Our target was a STAS domain-containing protein from Kitasatospora albolonga: MDTPHITPHPDGWIEPVQLKITTYGTADGAVVVHLAGEISLDEGPNLQDTLAQALEPVLRCLIVDMAEVFFCDSAGLNALLNTRTATTTAGVDLVLTGVGERITRLFWATGTAEVFTVIATVQEALDRPGDGSTP

Our starting binder was this nanobody: QVQLQESGGGLVQAGGSLRLSCAASGTLSNVFFTGWYRQAPGKEREFVATIFRRGGTRYADSVKGRFTISRDNAKNTVYLQMNSLKPEDTAVYYCAVIGWGFTVLVYWGQGTQVTVSS

Co-folded model of the target and the binder:
């Protein structure tokens, strides 16, 4: 199925770009969830369910890559906060990567900036030492 | 609503074993995982072990290889088998059930004391 794009409506309505979610695991026990598009009210619950499913195989950390996310509303923020609660409770690190300036401002405006670990890129997040089990 | 009852705690000598039980009553259709946590006096509550709805398990490094989490779905009960106990395992042990829906709901038990004497 093709990635959703803005589709013109006959009377001039333009539908929002839908959120595309891609998930993969790494050999060292990280799971990367790549997000592209907009996290709107309609997409918040779907994102939350996807992140919950992605958490179960995680051995080391869950990485949410937001480098292609251009908009995040309160439902999207709640999905991320709920994921943080779940990862903390499960003893799993949560890392956000590629957070753009607009979403960074959302985090500060809502008082949630300090609750997330934010790193610039997925590769930097993957390069972090885990629990120190190997040098 | 969910009610959790821990049992199986007690006093044991170092090297001994205990089996903790967390019996759930009521209905929580959206259980995502059940976990065990512990809190020693003057310390923060720490993660011990988790069992997810689909059977995956996780353990803190300090207990890996000594503790085993398991589940009996017929009894709505999650167990923590604790072998090779050490004095540093002394703590109040809590179970928690994490529900996953519009918001995350965390239900805690009342705790059961585990004391490991040297």
């Amino acid at each position: 199925m093709d990635t959703p794009h803005i589709t013109p409506h006959p009377d001039g309505w333009i539908e929002p770009v839908q959120l595309k979610i891609t998930t993969y695991g790494t050999a060292d026990g990280a799971v990367v969830v790549h997000l592209a598009g907009e996290i709107s009210l309609d997409e918040g619950p779907n994102l939350q369910d996807t992140l919950a499913q992605a958490l179960e195989p995680v051995l080391r950390c869950l990485i949410v890559d937001m480098a292609e996310v251009f908009f995040c509303d309160s439902a999207g923020l709640n999905a991320l906060l709920n994921t943080r609660t779940a990862t903390t409770t499960a003893g799993v690190d949560l890392v956000l990567t590629g957070v753009g300036e607009r979403i960074t401002r959302l985090f500060w405006a809502t008082g949630t900036a300090e609750v997330f670990t934010v790193i610039a890129t997925v590769q930097e997040a993957l390069d972090r030492p885990g629990d120190g089990s190997t040098p | 609503q969910v009610q959790l009852q821990e049992s199986g705690g007690g006093l044991v000598q170092a090297g001994g074993s205990l089996r903790l039980s967390c019996a759930a009553s009521g209905t929580l259709s959206n259980v995502f995982f059940t976990g065990w946590y512990r809190q020693a006096p003057g310390k923060e509550r720490e993660f011990v072990a988790t069992i997810f709805r689909r059977g995956g398990t996780r353990y803190a490094d300090s207990v890996k290889g000594r503790f085993t989490i398991s589940r009996d779905n017929a009894k709505n009960t999650v167990y923590l088998q604790m072998n090779s106990l050490k004095p540093e395992d002394t703590a109040v042990y809590y179970c928690a059930v994490i529900g996953w829906g519009f918001t995350v709901l965390v239900y805690w038990g009342q705790g059961t004391q585990v004391t490991v004497s040297s």

The site lay on two helical stretches of the target, Q48 to E56 and N78 to A90, and on neighboring loops. Numbering is sequential along each chain, without an antibody scheme, and every substitution was in the binder. All structures and binding outcomes here were computed, and none was measured. Each variant was built on the best design so far, the template. The first template had no reliable modelled placement on the target.

We begin with F52→L in CDR2 and V104→I in CDR3, where neither original residue had contacts we could assign. The prediction classed this variant as affinity-reducing. It also lacked a reliable placement, leaving no structural explanation.

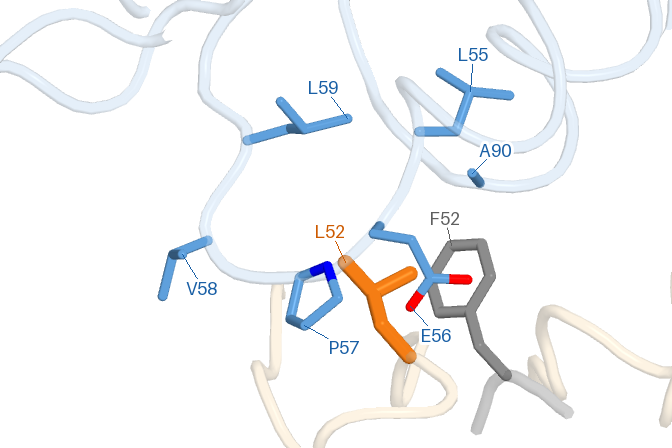
F52→L, with the old side chain gray, the new one orange, and target residues including L55, E56 and A90 blue. Throughout, dashed lines are the polar contacts of just the one model drawn; the description keeps to bonds found in a majority of the models.

Next came G56→M in CDR2 with G101→A and V104→I in CDR3, again with no known original contacts. Given these, the variant was expected to roughly equal the template in binding, and it was set aside. It did settle into position, with M56 against target E56 and P57, I104 against target N82, and A101 finding no consistent partner. Those contacts brought no clear advantage.

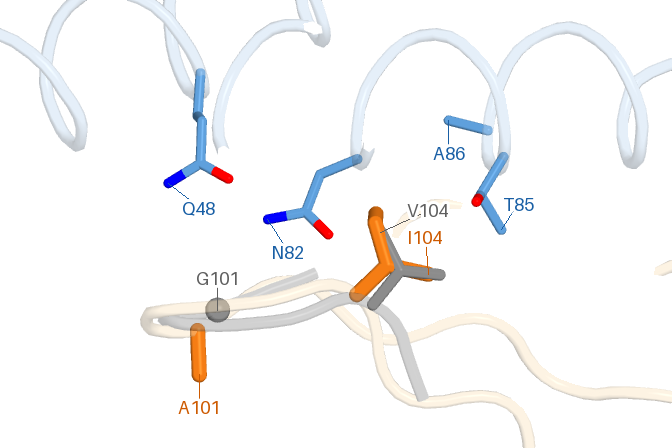
V104→I and G101→A, with target Q48, N82, T85 and A86.

R58→Y in CDR2 and W100→Y in CDR3 replaced two more residues whose partners were unknown. The change was predicted to hurt binding. No dependable complex emerged to say why, and the starting design remained the template.

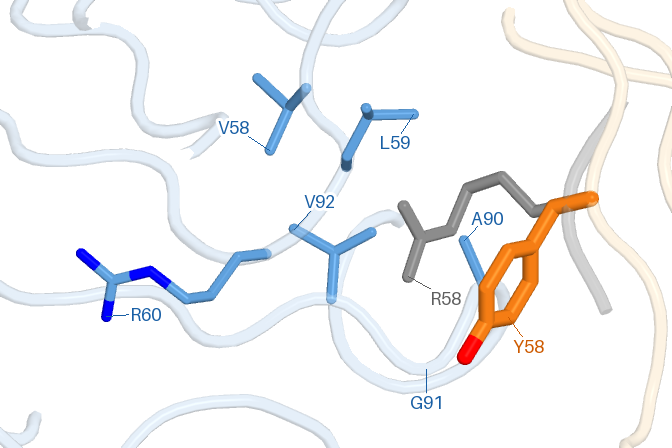
R58→Y, with target V58, L59, A90 and G91.

Still without original contacts to consult, we turn to G56→N in CDR2 and I98→V in CDR3. When these were introduced, predicted binding improved, and the variant became the template. N56 hydrogen-bonded to the backbone of target E56, while V98 rested against target T89. The added amide or the smaller hydrophobic side chain may have helped seat the binder, but their effects could not be separated.

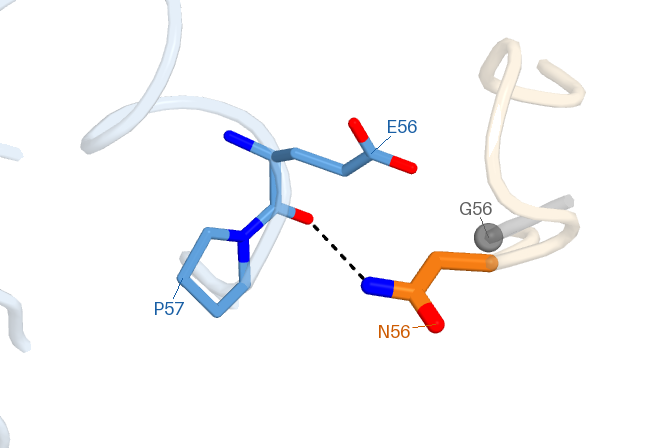
G56→N, with target E56 and P57.

The next variant combined F52→M, W100→F and G101→F. In the template, F52 lay against target L55 and E56, W100 spanned target Q48, A52, N82, T83 and A86, and the G101 backbone hydrogen-bonded to target Q48. The computed verdict was strongly affinity-reducing. The binder lost its defined placement. Perhaps phenylalanine could not bridge the helices as tryptophan had, or a ring at 101 crowded the loop, though the methionine could also have contributed.

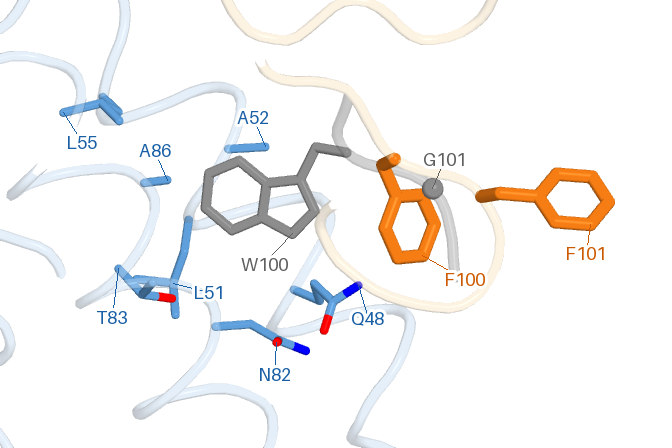
W100→F and G101→F laid onto the template's pose, with target Q48, A52, N82 and A86.

Then came T50→V and R58→P in CDR2, with G101→S. T50 only grazed target T89 and A90, and G101 had its backbone bond to target Q48. R58 hydrogen-bonded to the target backbone at V58, L59, A90 and G91, and leaned on target V92. With these substitutions, the variant was expected to fall far short of the template. No convincing complex remained. Proline was a plausible culprit, since it cannot donate arginine's hydrogen bonds and also constrains the backbone.

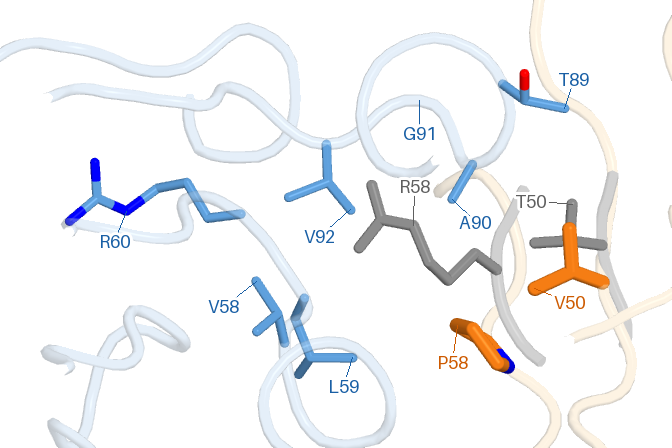
R58→P and T50→V, with target L59, T89, A90 and G91.

F32→R in CDR1 and F102→N in CDR3 exchanged two aromatic residues for polar ones. F32 had rested on target A52 and L55, while F102 just brushed target Q48 and N82. This change helped predicted binding and gave us a new template. R32 formed a salt bridge with target D49 and still touched target A52. The N102 backbone hydrogen-bonded to target Q48 and N82. Binder W100 gained a hydrogen bond to target Q48 as G101 lost its own, and binder T50 met target A90. This polar end of the site probably suited polar partners, although neither substitution could claim the gain alone.

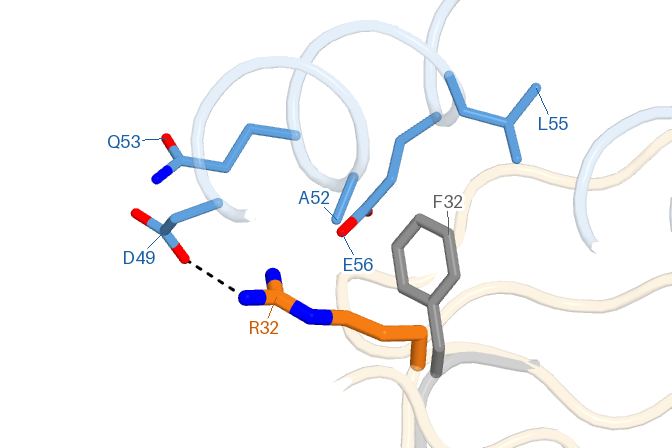
F32→R, with target D49, A52 and L55.

On that template came F52→Y, R58→K and, in CDR3, T103→V. F52 touched target L55 and E56, R58 bonded to the target backbone at L59, A90 and G91, and T103 hydrogen-bonded to target N82. With all three introduced, modelled binding was greatly weakened, and the binder's position became uncertain. Lysine keeps the positive charge but lacks arginine's flat, branched array of hydrogen-bond donors, so charge alone may have been insufficient.

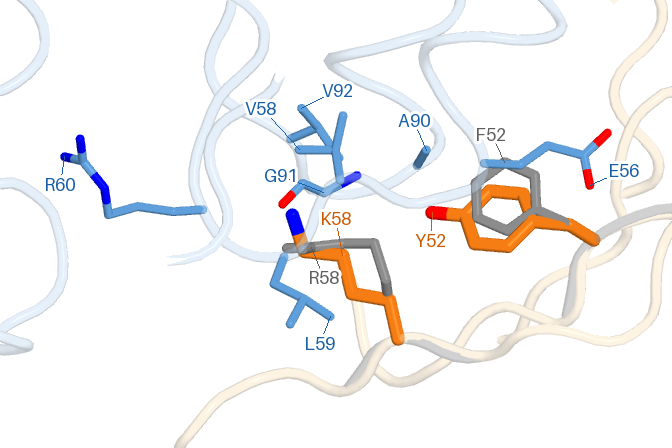
R58→K and F52→Y laid onto the template's pose, with target E56, L59, A90 and G91.

R32→F and R58→I replaced the arginine paired with target D49 and the one bonded to the target backbone. The prediction was sharply affinity-reducing, with no trustworthy placement. Because an earlier template had docked with F32, suspicion fell mainly on I58, whose side chain cannot form hydrogen bonds.

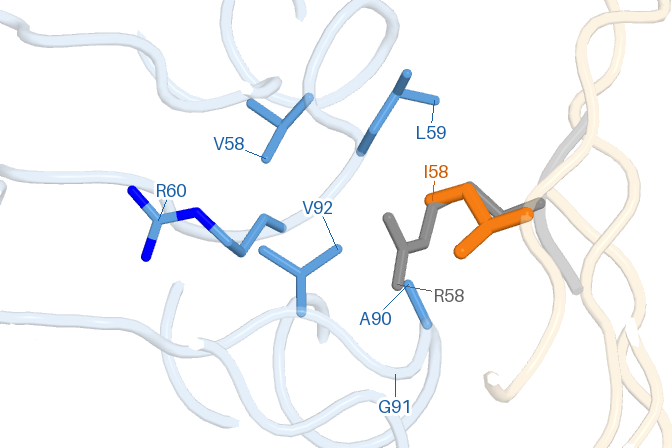
R58→I, with target L59, A90, G91 and V92.

F33→Y in CDR1 and F52→W enlarged two aromatic side chains. F33 had sat against target A86, T89 and A90, and F52 against target L55 and E56. Given this pair, the variant was expected to bind far less well than the template. Yet Y33 added hydrogen bonds to target T89 and the A86 backbone, and W52 extended to target P57 and A90. Meanwhile, binder R32 lost both its salt bridge and its contact with target A52. The extra bulk may have shifted the binder, making the new contacts a poor trade.

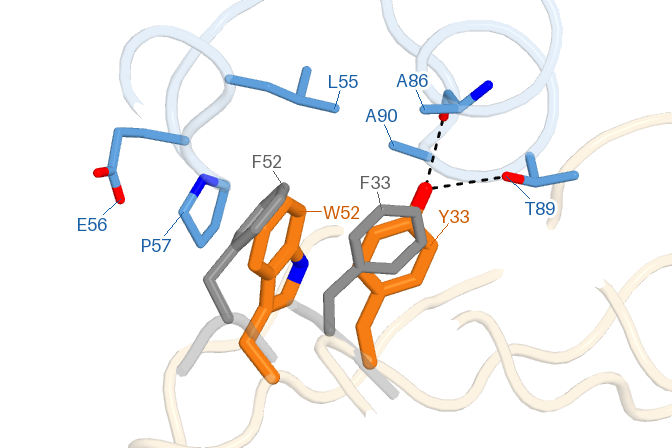
F33→Y and F52→W, with target L55, P57, A86 and T89.

R54→G and N56→G removed two CDR2 side chains. R54 lay against target E56 and bonded to it through the binder's backbone, while N56 bonded to that target residue's backbone. The change was predicted to be about neutral for binding, and the template stayed. Both glycines made backbone hydrogen bonds to target E56, suggesting that the main chain could do much of the work here.

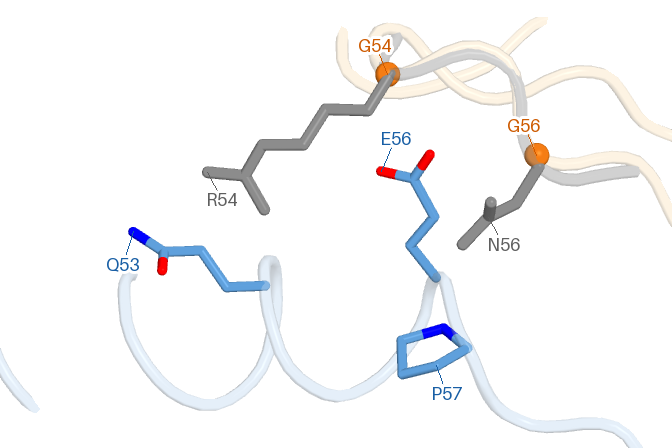
R54→G and N56→G, with target Q53, E56 and P57.

Back in CDR3 came T103→N and V104→I. T103 and the V104 backbone both hydrogen-bonded to target N82, and V104 nestled against target N82, T85 and A86. When these went in, predicted binding was much weakened. I104 kept the packing but not the backbone bond, and N103 only skimmed target Q48 and N82. Binder W100 also lost its bond to target Q48, and R32 its contact with target A52. The larger side chains may have disturbed how the whole loop sat.

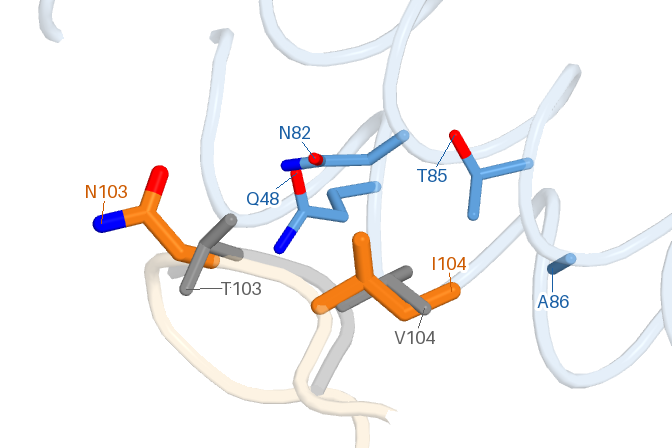
V104→I and T103→N, with target Q48, N82, T85 and A86.

N102→V and T103→I altered the same stretch, where the N102 backbone bonded to target Q48 and N82, and T103 to target N82. This variant was classed as affinity-reducing in the prediction. V102 preserved the backbone bonds, but I103 scarcely reached target N82. Binder V106 gained contact with target T89, while T50 left target A90. Two hydrophobic side chains may have been poorly suited to this amide-rich patch.

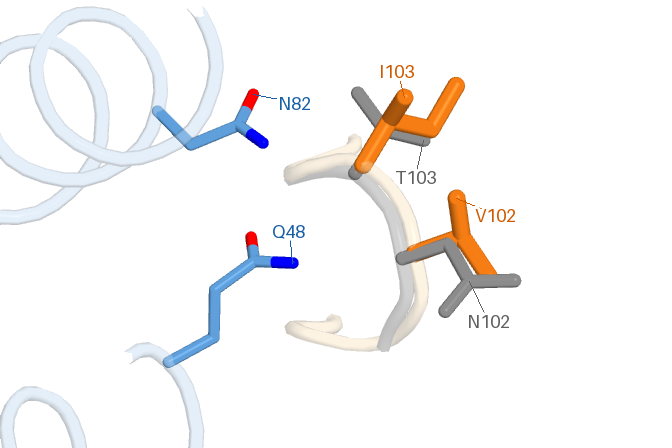
N102→V and T103→I, with target Q48 and N82.

R32→I and G101→E followed. R32 had paired with target D49 and touched target A52, whereas G101 now only grazed target Q48. Given these substitutions, the variant was expected to trail the template by a wide margin. It could not be placed reliably. Removing a positive charge while adding a negative one may have been unfavorable near target D49, or glutamate may have been too large at 101.

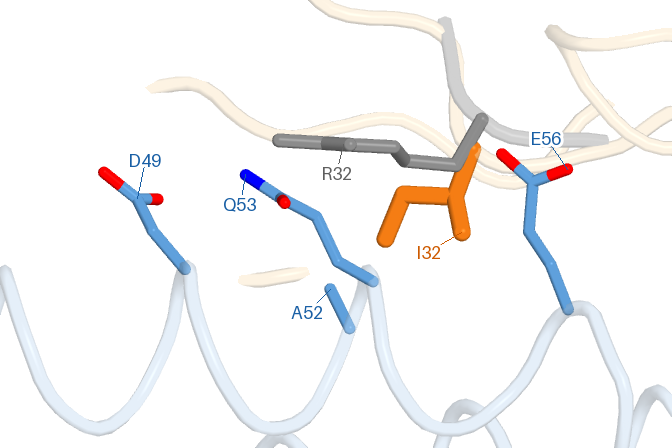
R32→I, with target D49, A52, Q53 and E56.

Another variant joined F52→Y with G99→E and G101→S in CDR3. F52 lay against target L55 and E56, G99 had no consistent partner, and G101 brushed target Q48. The change was predicted to help binding, and it was kept. Y52 held the same partners, E99 found no steady contact, and S101 still only brushed target Q48. Binder F33 gained target L55, but T50 left target A90, and T103 and V104 lost their hydrogen bonds to target N82. These contacts did not readily explain the gain. Still, F52→Y and G101→S had each appeared in a much poorer variant, which strengthened the suspicion that losing R58 had driven those declines.

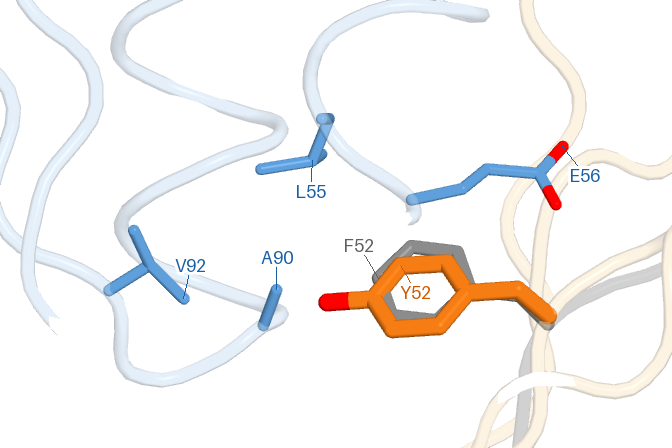
F52→Y, with target L55, E56, A90 and V92.

That variant was the best overall, carrying F32→R, F52→Y, G56→N, I98→V, G99→E, G101→S and F102→N. It was predicted to bind far better than the start, with moderate confidence in the modelled interface.

Its sequence was: QVQLQESGGGLVQAGGSLRLSCAASGTLSNVRFTGWYRQAPGKEREFVATIYRRGNTRYADSVKGRFTISRDNAKNTVYLQMNSLKPEDTAVYYCAVVEWSNTVLVYWGQGTQVTVSS

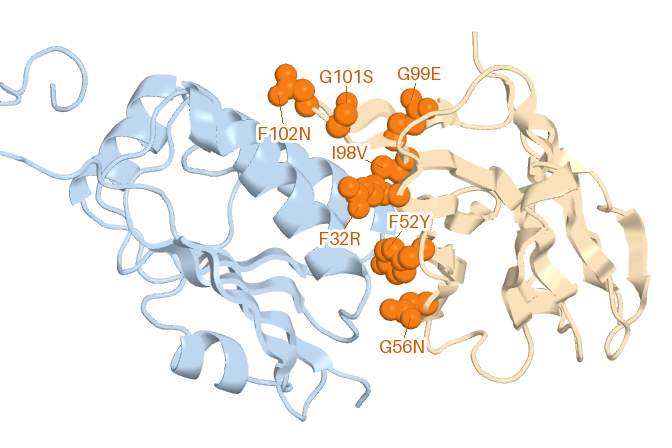
The whole final complex, with the target pale blue, the binder pale orange, and side chains that differ from the start as orange spheres.

So what did this target want from a binder? The predictions favored arginine at binder position 58, bonding to the target backbone at A90 and G91, and another at 32, pairing with target D49. They favored aromatic residues across the helices: F33 on target L55, A86, T89 and A90, phenylalanine or tyrosine at 52 on target L55 and E56, and W100 bridging both helices. Binder V98 and V104 supplied compact packing on target T89 and T85, respectively, while framework Y37 and F47 covered target T89 to G91. Small or polar residues suited binder positions 101 to 103, and backbone contacts seemed sufficient at 54 and 56.

The predictions disfavored every variant that replaced R58, R32, W100 or T103, put a large side chain at 101, or enlarged 33 and 52 together. Since substitutions always came in groups, those warnings applied most firmly to the combinations tried.